# Minibinder design against a filamentous hemagglutinin N-terminal domain

The binder covered a largely hydrophobic stretch of β-strands, and the loops around it, on a filamentous hemagglutinin N-terminal domain-containing protein from Arcobacteraceae. All structures and outcomes described here were computed, and none was measured.

Target sequence: MFFNHEYKNQFRILKGGLVSLVVASNLYGAPTGGTVVSGTATINQNGNTTNINQSSNKAIINWQDFSIKSNETVNFNQPNANSITLNRVIGNEKSIIDGALNANGQVWLVNSNGVLFGKNAKVNTAGI

Starting binder, 63 residues: MTIAYNDGNGKDLKVVSSNDKDDKERVTKKLIRLYREALKRAGLSPKEIAEEIKELKEKYPLD

Co-folded model of the target and the binder:
Amino acid sequence: MFFNHEYKNQFRILKGGLVSLVVASNLYGAPTGGTVVSGTATINQNGNTTNINQSSNKAIINWQDFSIKSNETVNFNQPNANSITLNRVIGNEKSIIDGALNANGQVWLVNSNGVLFGKNAKVNTAGI
Amino acid sequence: MTIAYNDGNGKDLKVVSSNDKDDKERVTKKLIRLYREALKRAGLSPKEIAEEIKELKEKYPLD
Repeated sequence: MFFNHEYKNQFRILKGGLVSLVVASNLYGAPTGGTVVSGTATINQNGNTTNINQSSNKAIINWQDFSIKSNETVNFNQPNANSITLNRVIGNEKSIIDGALNANGQVWLVNSNGVLFGKNAKVNTAGI
Repeated sequence: MTIAYNDGNGKDLKVVSSNDKDDKERVTKKLIRLYREALKRAGLSPKEIAEEIKELKEKYPLD
């Protein structure tokens, strides 16, 4: 049928056939494209604040992009201090953390493209 | 590849990163071990963890 150069560039968007892009890439705010793949959580953005409200003790969230600008805040609201959120960035951008990241439990951020903390970063996680 | 995580000491996240200045093989093994630990803490089964590690190695051939 048709083997074009998109097929040679293969597999980034068309892996698994249908790519669900229902997450609005035009959201203004640091983290974008969040999908809860394990556990239970909601992701709400209001102004420059992103609230991840997690009701399960453990959750995994995949993100298209996870960065926090200096005027932005990301809050992980977790059930208790032993709770964990594993954040995996599946897009192609590094994570630049230059704003506030708050959590009342444990937070992991994994990005194959890198994570950099800027001079304005304010990280407050309650770790155990 | 970078993993940032809270190790239980204080408020800050620890950062482990593969970069061109370090021993790539040693850092890669440490990153795989940390990622496996992250998946375990997030509640994945050993089978699910093995699948995730396999996918990671296919995307980033680390050996």

At the start, the binder's first strand made backbone hydrogen bonds with target Leu109 and Asn111. Its first helix lay over target Ile84, Leu86 and Trp108, and binder Leu13 and Val15 rested against target Phe117. Each variant was made from the best design so far, called the incumbent, and compared with it. Mutations always refer to the binder.

Variant 1. G43N changed a loop glycine that only grazed target Lys58. The variant was predicted to bind better and became the incumbent. The asparagine merely brushed target Asn82, but contacts shifted elsewhere: binder Leu31 reached target Trp108, and binder Tyr35 gave up its hydrogen bond to target Arg88 and met Ile84. Any benefit may have come from this resettling.

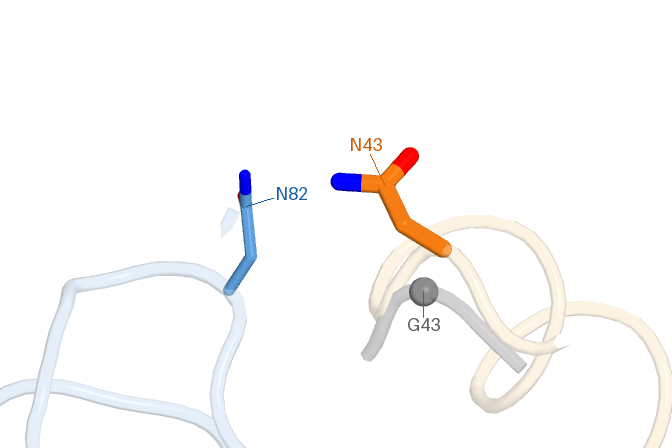
G43N near target Asn82, with the old binder laid onto the new pose; in the close-ups the old side chain is gray, the new one orange and target residues blue. Only one of the repeated predictions is pictured each time, with dashes for its possible hydrogen bonds; only those that persist from model to model count as bonds in the text.

Variant 2. Y5H and L31F altered a first-strand and a first-helix residue, both lying against target Trp108. The modelled interaction got much weaker, and the pair was dropped. Both replacements still touched Trp108, and Phe31 also reached target Val110, but hydrogen bonds to target Val115 and Gln106 were lost. A more polar ring or a bulkier neighbor may have unsettled the fit.

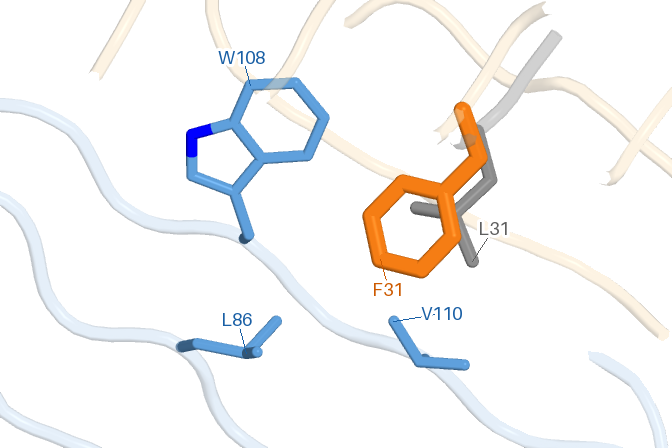
L31F with target Leu86, Trp108 and Val110.

Variant 3. V15P replaced a second-strand valine resting on target Phe117, and L39P a first-helix leucine resting on target Ile84. This variant came out far behind in the prediction and was discarded. No reliable bound arrangement emerged. Proline lacks the amide hydrogen that strands and helices use for hydrogen bonding, so either mutation could have damaged the fold.

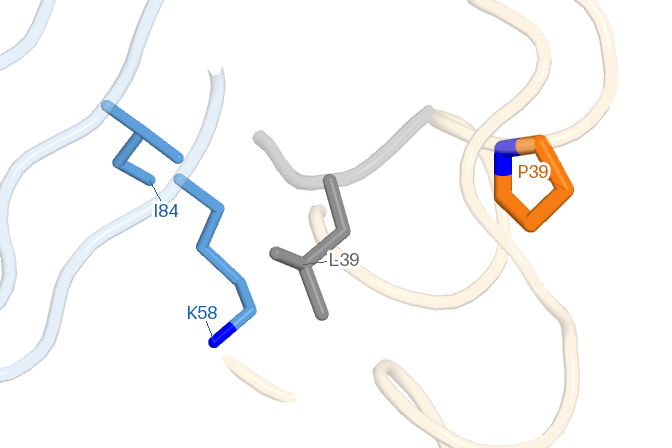
L39P near target Lys58 and Ile84, with the variant laid onto the earlier design's pose.

Variant 4. K59E reversed the charge of a second-helix lysine lying against target Arg88. Predicted binding improved, and the mutation was carried forward. The glutamate also lay against Arg88, without a salt bridge. Replacing a positive charge beside the arginine with a negative one probably eased repulsion.

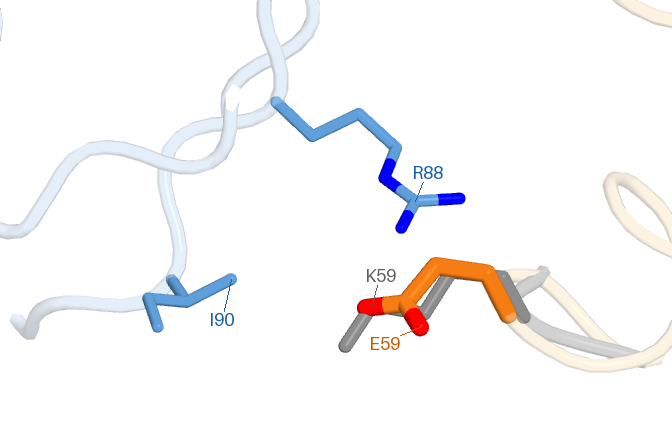
K59E with target Arg88 and Ile90.

Variant 5. L44I changed a loop leucine in marginal contact with target Asn57 and Lys58. The variant was predicted to bind worse, so the leucine stayed. Ile44 packed against Lys58, and binder Glu48 gained a salt bridge to the same lysine. These added contacts did not explain the loss.

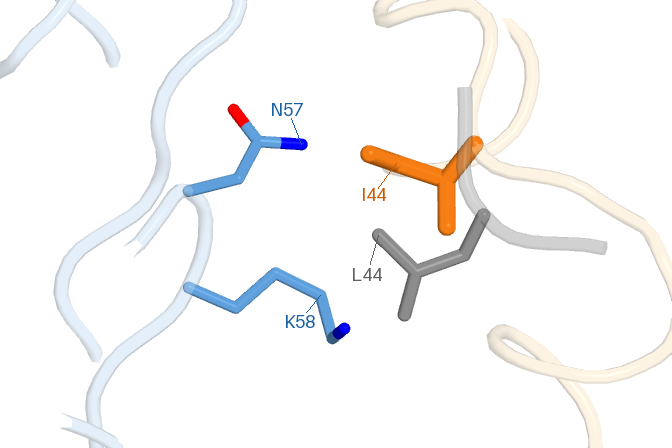
L44I with target Asn57 and Lys58.

Variant 6. M1L and N6H changed the residues flanking the first strand. Met1 had packed on target Ser112 and bonded to its backbone, while Asn6 had hydrogen-bonded to target Gly105, Val107 and Thr125. The prediction put the pair far behind, and neither was kept. Leu1 lost its hold on Ser112, His6 kept only the backbone bond to Val107 and the Thr125 contacts, and binder Thr2 lost its bond to target Val115. The strand seemed to have loosened at both ends.

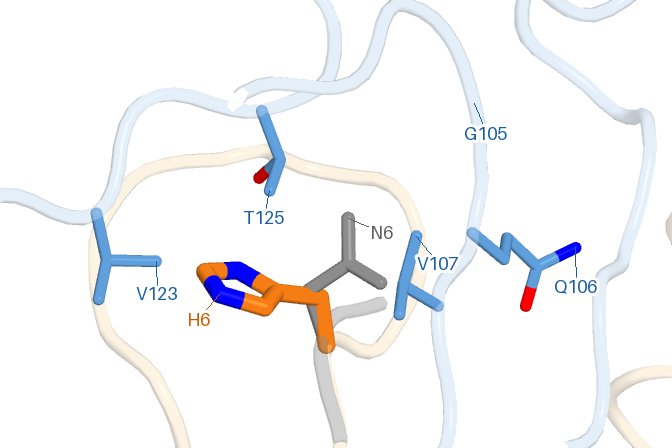
N6H with target Gly105, Gln106, Val107, Val123 and Thr125.

Variant 7. E25K and A38G both fell in the first helix. Glu25 had no lasting target contact, whereas Ala38 touched target Trp108 and bonded through its backbone to target Gln106. The modelled interaction got stronger, making this the new incumbent. Gly38 kept the hydrogen bond but lost the tryptophan contact, and Lys25 stayed clear of the target. The contacts offered no explanation, and neither mutation could be credited alone.

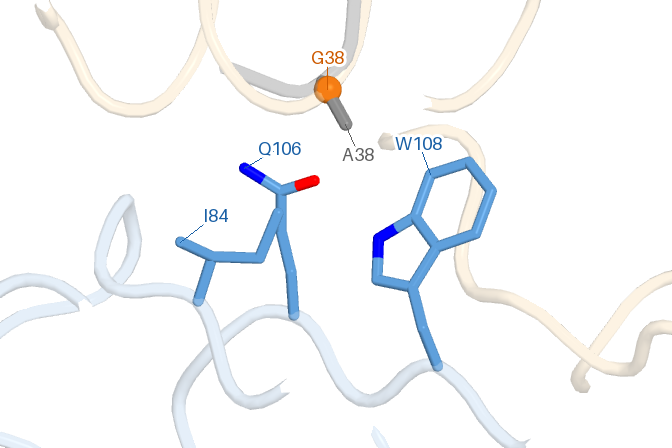
A38G with target Ile84, Gln106 and Trp108.

Variant 8. K11I replaced a loop lysine whose backbone hydrogen-bonded to target Thr125. The variant was predicted to bind much worse and was set aside. Ile11 packed on target Val123, but its bonds to Thr125 were gone. Binder Gly10 picked up a bond to that threonine, while binder Leu13 lost contact with it. The hydrophobic side chain probably pulled the loop out of position.

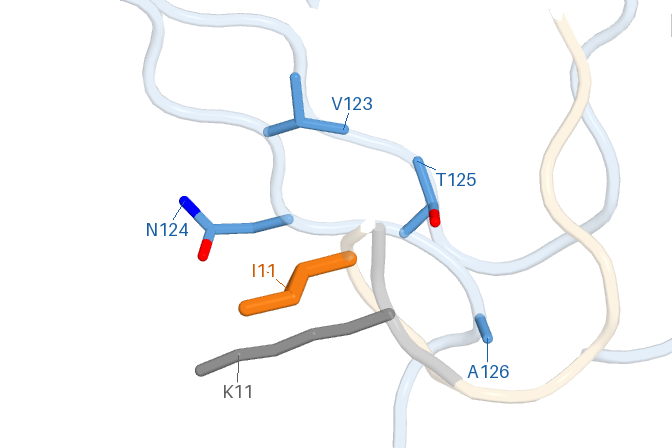
K11I with target Val123, Asn124, Thr125 and Ala126.

Variant 9. N43L exchanged the loop asparagine that brushed target Asn82. Predicted binding was about the same, and the incumbent stayed. Leucine touched Asn82 just as lightly, suggesting that the amide group contributed little.

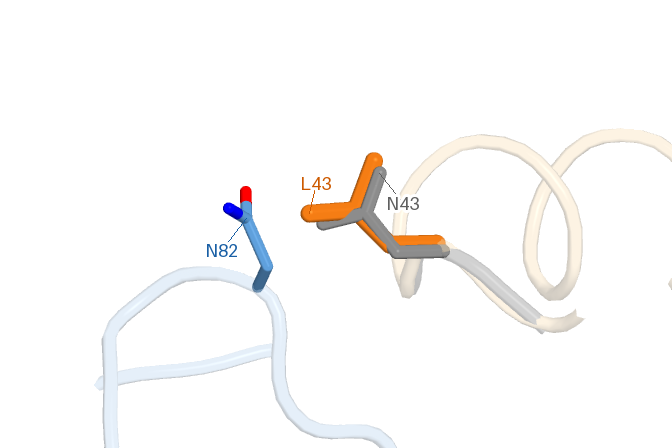
N43L beside target Asn82.

Variant 10. N43G returned the same asparagine, at the fringe of target Asn82, to glycine. The two designs finished roughly level in the prediction, and Asn43 was retained. The glycine again grazed target Lys58. The gain in variant 1 therefore either depended on the earlier sequence or owed little to the side chain itself.

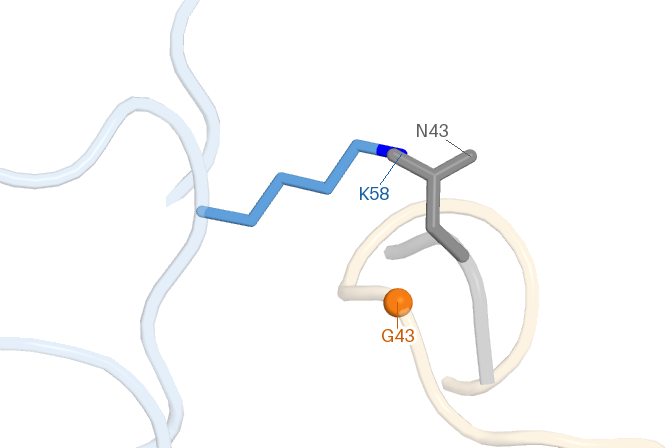
N43G near target Lys58, with the old binder laid onto the new pose.

Variant 11. L13F enlarged a loop leucine packed on target Phe117, Val123 and Thr125. A42S changed a first-helix alanine that touched target Ile84 and bonded through its backbone to target Asn57. The modelled interaction got weaker, and both were dropped. Ser42 kept its contacts, while Phe13 left Thr125 and reached target Leu101 and Val107. Binder Leu31 and Arg41 lost a contact with target Trp108 and a bond to Gln106, respectively. The larger ring may have displaced the binder, though the serine could also have been responsible.

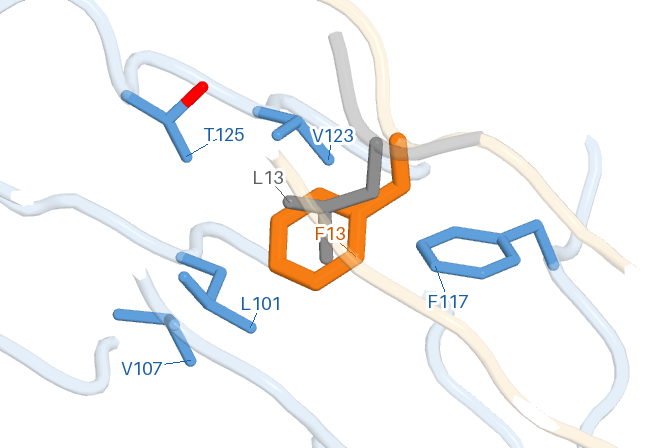
L13F with target Leu101, Val107, Phe117, Val123 and Thr125.

Variant 12. L13I altered the same leucine on target Phe117, Val123 and Thr125, and R41L replaced a first-helix arginine hydrogen-bonded to target Gln106. The prediction showed no real change, so the incumbent stood. Ile13 held on to Phe117 and Val123, while Leu41 only skimmed target Asn82 and Gln106. Unless the effects cancelled, a similarly sized hydrophobic residue sufficed at position 13 and the arginine's bond was dispensable.

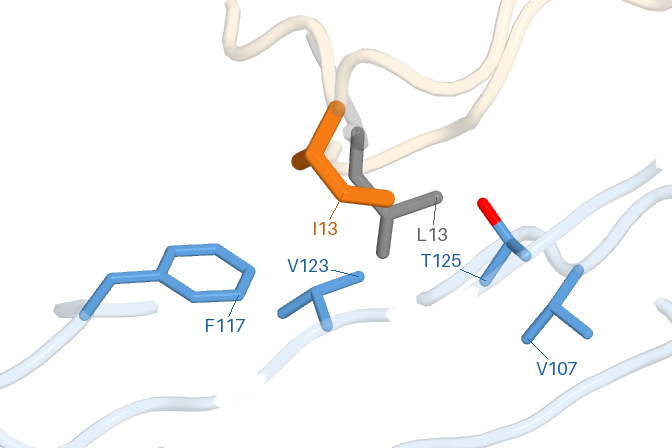
L13I with target Val107, Phe117, Val123 and Thr125.

Variant 13. L13K, made alone, put a charge in place of the leucine on target Phe117, Val123 and Thr125. It came out far behind in the prediction and was not adopted. The lysine kept only Val123. This greasy patch probably had no way to compensate a charged group.

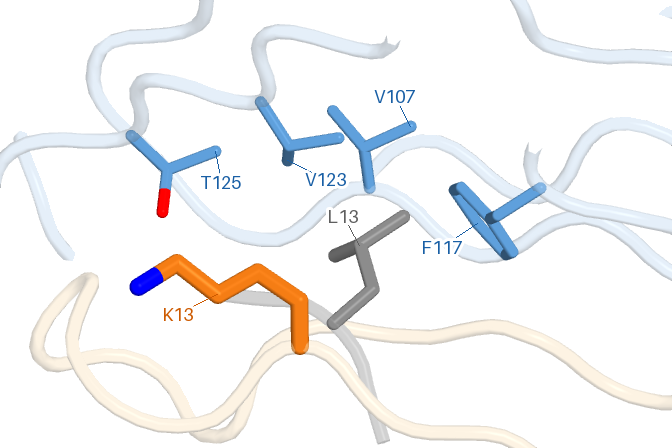
L13K with target Val107, Phe117, Val123 and Thr125.

Variant 14. N43D changed the asparagine skimming target Asn82, and Y60F removed the hydroxyl from a loop tyrosine packed on target Arg88 and Val110. Predicted binding fell sharply, and the pair was discarded. Asp43 grazed target Asn57, Phe60 hardly reached Val110, and binder Met1 and Thr2 lost bonds to target Ser112 and Val115. The tolerance of position 43 pointed toward Y60F as the cause, but a charge at 43 was never tested alone.

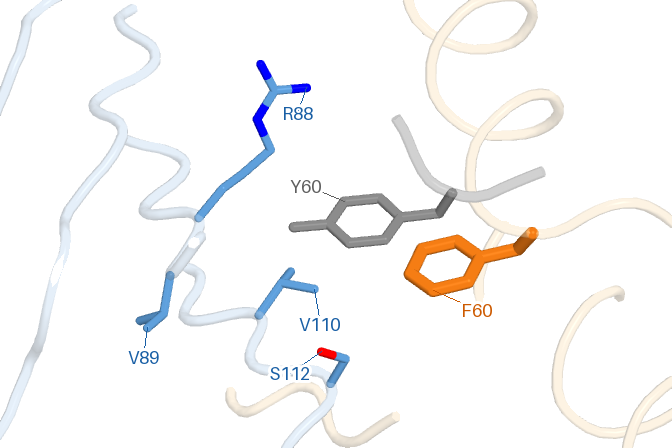
Y60F with target Arg88, Val89, Val110 and Ser112.

Variant 15. N19K in a loop and K30E in the first helix changed residues with no persistent target contact. The variant came out ahead in the prediction and took over as incumbent. Neither new side chain engaged the target, so the contacts left the gain unexplained. An effect on the binder's own fold was possible.

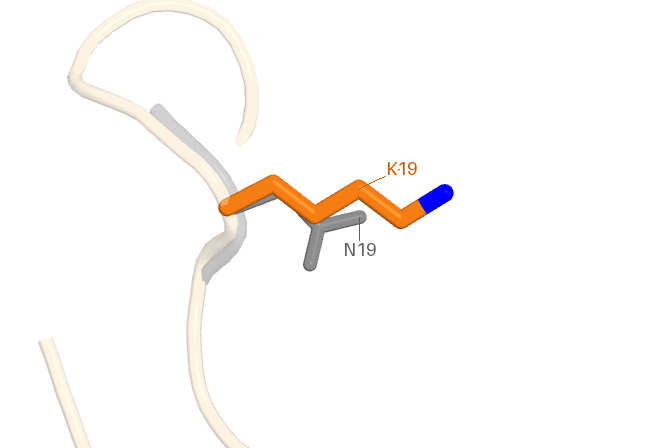
N19K, with no target residue close enough to be drawn.

Variant 16. N6I replaced the loop asparagine hydrogen-bonded to target Val107 and Thr125, and L13P the leucine then lying on target Val123 and Thr125. The pair was predicted to bind worse and was not kept. Ile6 packed on target Leu101, Val123 and Thr125 and made a backbone bond to Val107, while Pro13 touched Phe117 and Val123. Neither position 6 nor binder Lys11 kept its full hydrogen bonding to Thr125, and the added packing apparently did not make up for that.

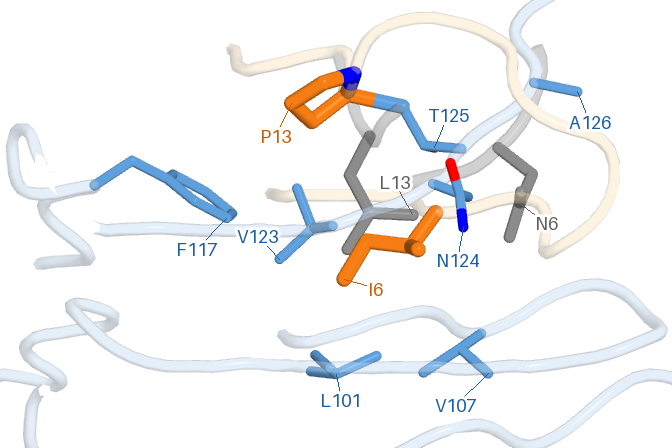
N6I and L13P with target Leu101, Val107, Phe117 and Val123 to Ala126, the old binder laid onto the new pose.

Variant 17. L56V shortened a second-helix leucine that only just reached target Leu86. The modelled interaction got far weaker, and the leucine was retained. Valine made no lasting target contact. So small a contact change hardly explained the drop; valine, a poorer helix former, may have disturbed the binder's own packing.

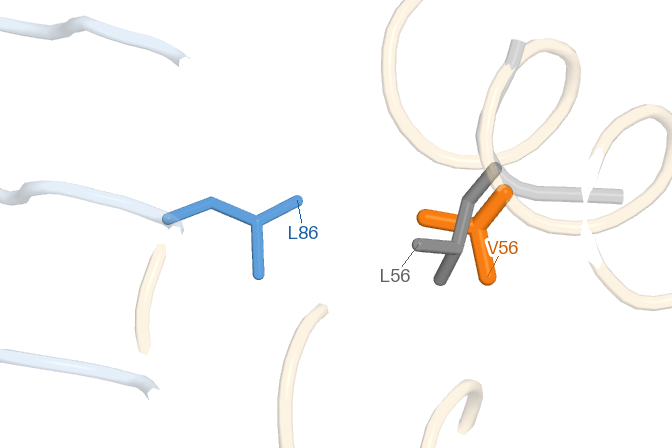
L56V near target Leu86.

Variant 18. L34W and Y35F changed first-helix neighbors, Leu34 lying on target Trp108 and Tyr35 on target Ile84, Leu86 and Trp108. The prediction placed the variant well behind, leaving the incumbent unchanged. Both new residues kept those partners, but binder Leu39 left Ile84 and binder Thr2 lost its bond to target Val115. The added bulk or the missing hydroxyl may have shifted the helix.

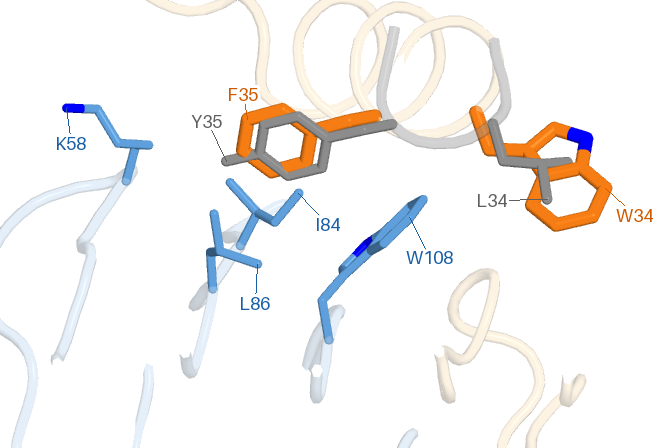
Y35F and L34W with target Lys58, Ile84, Leu86 and Trp108.

The best design overall was variant 15, carrying N19K, E25K, K30E, A38G, G43N and K59E. It was predicted to bind far better than the starting design, with a confidently modelled interface.

Final binder: MTIAYNDGNGKDLKVVSSKDKDDKKRVTKELIRLYREGLKRANLSPKEIAEEIKELKEEYPLD

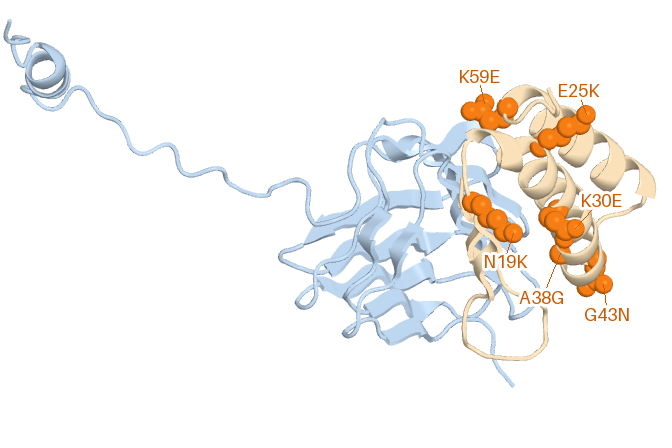
The whole final complex, with the target pale blue, the binder pale orange and side chains that differ from the start as orange spheres.

The predictions favored a binder that paired its first strand with target Leu109 and Asn111, secured by binder Met1 and Thr2 at one end and by the hydrogen bonds of Asn6 and Lys11 to target Thr125 at the other. Target Trp108 was covered by binder Ile3, Tyr5, Leu31, Leu34 and Tyr35, with Tyr35 also spanning target Ile84 and Leu86. The patch around target Phe117 and Val123 suited medium-sized aliphatic residues: leucine or isoleucine at binder position 13 and valine at 15. Beside target Arg88, glutamate was preferred to lysine at binder position 59, and in the final model binder Glu55 and Glu52 formed salt bridges with target Arg88 and Lys58, respectively. Binder position 43 tolerated several uncharged residues.

The clearest things to avoid, according to the predictions, were lysine at binder position 13, isoleucine at 11 and valine at 56. Evidence from paired mutations also argued, less firmly, against prolines in the strand or helix, bulkier aromatics over target Trp108, and replacing binder Asn6 or the interface tyrosines.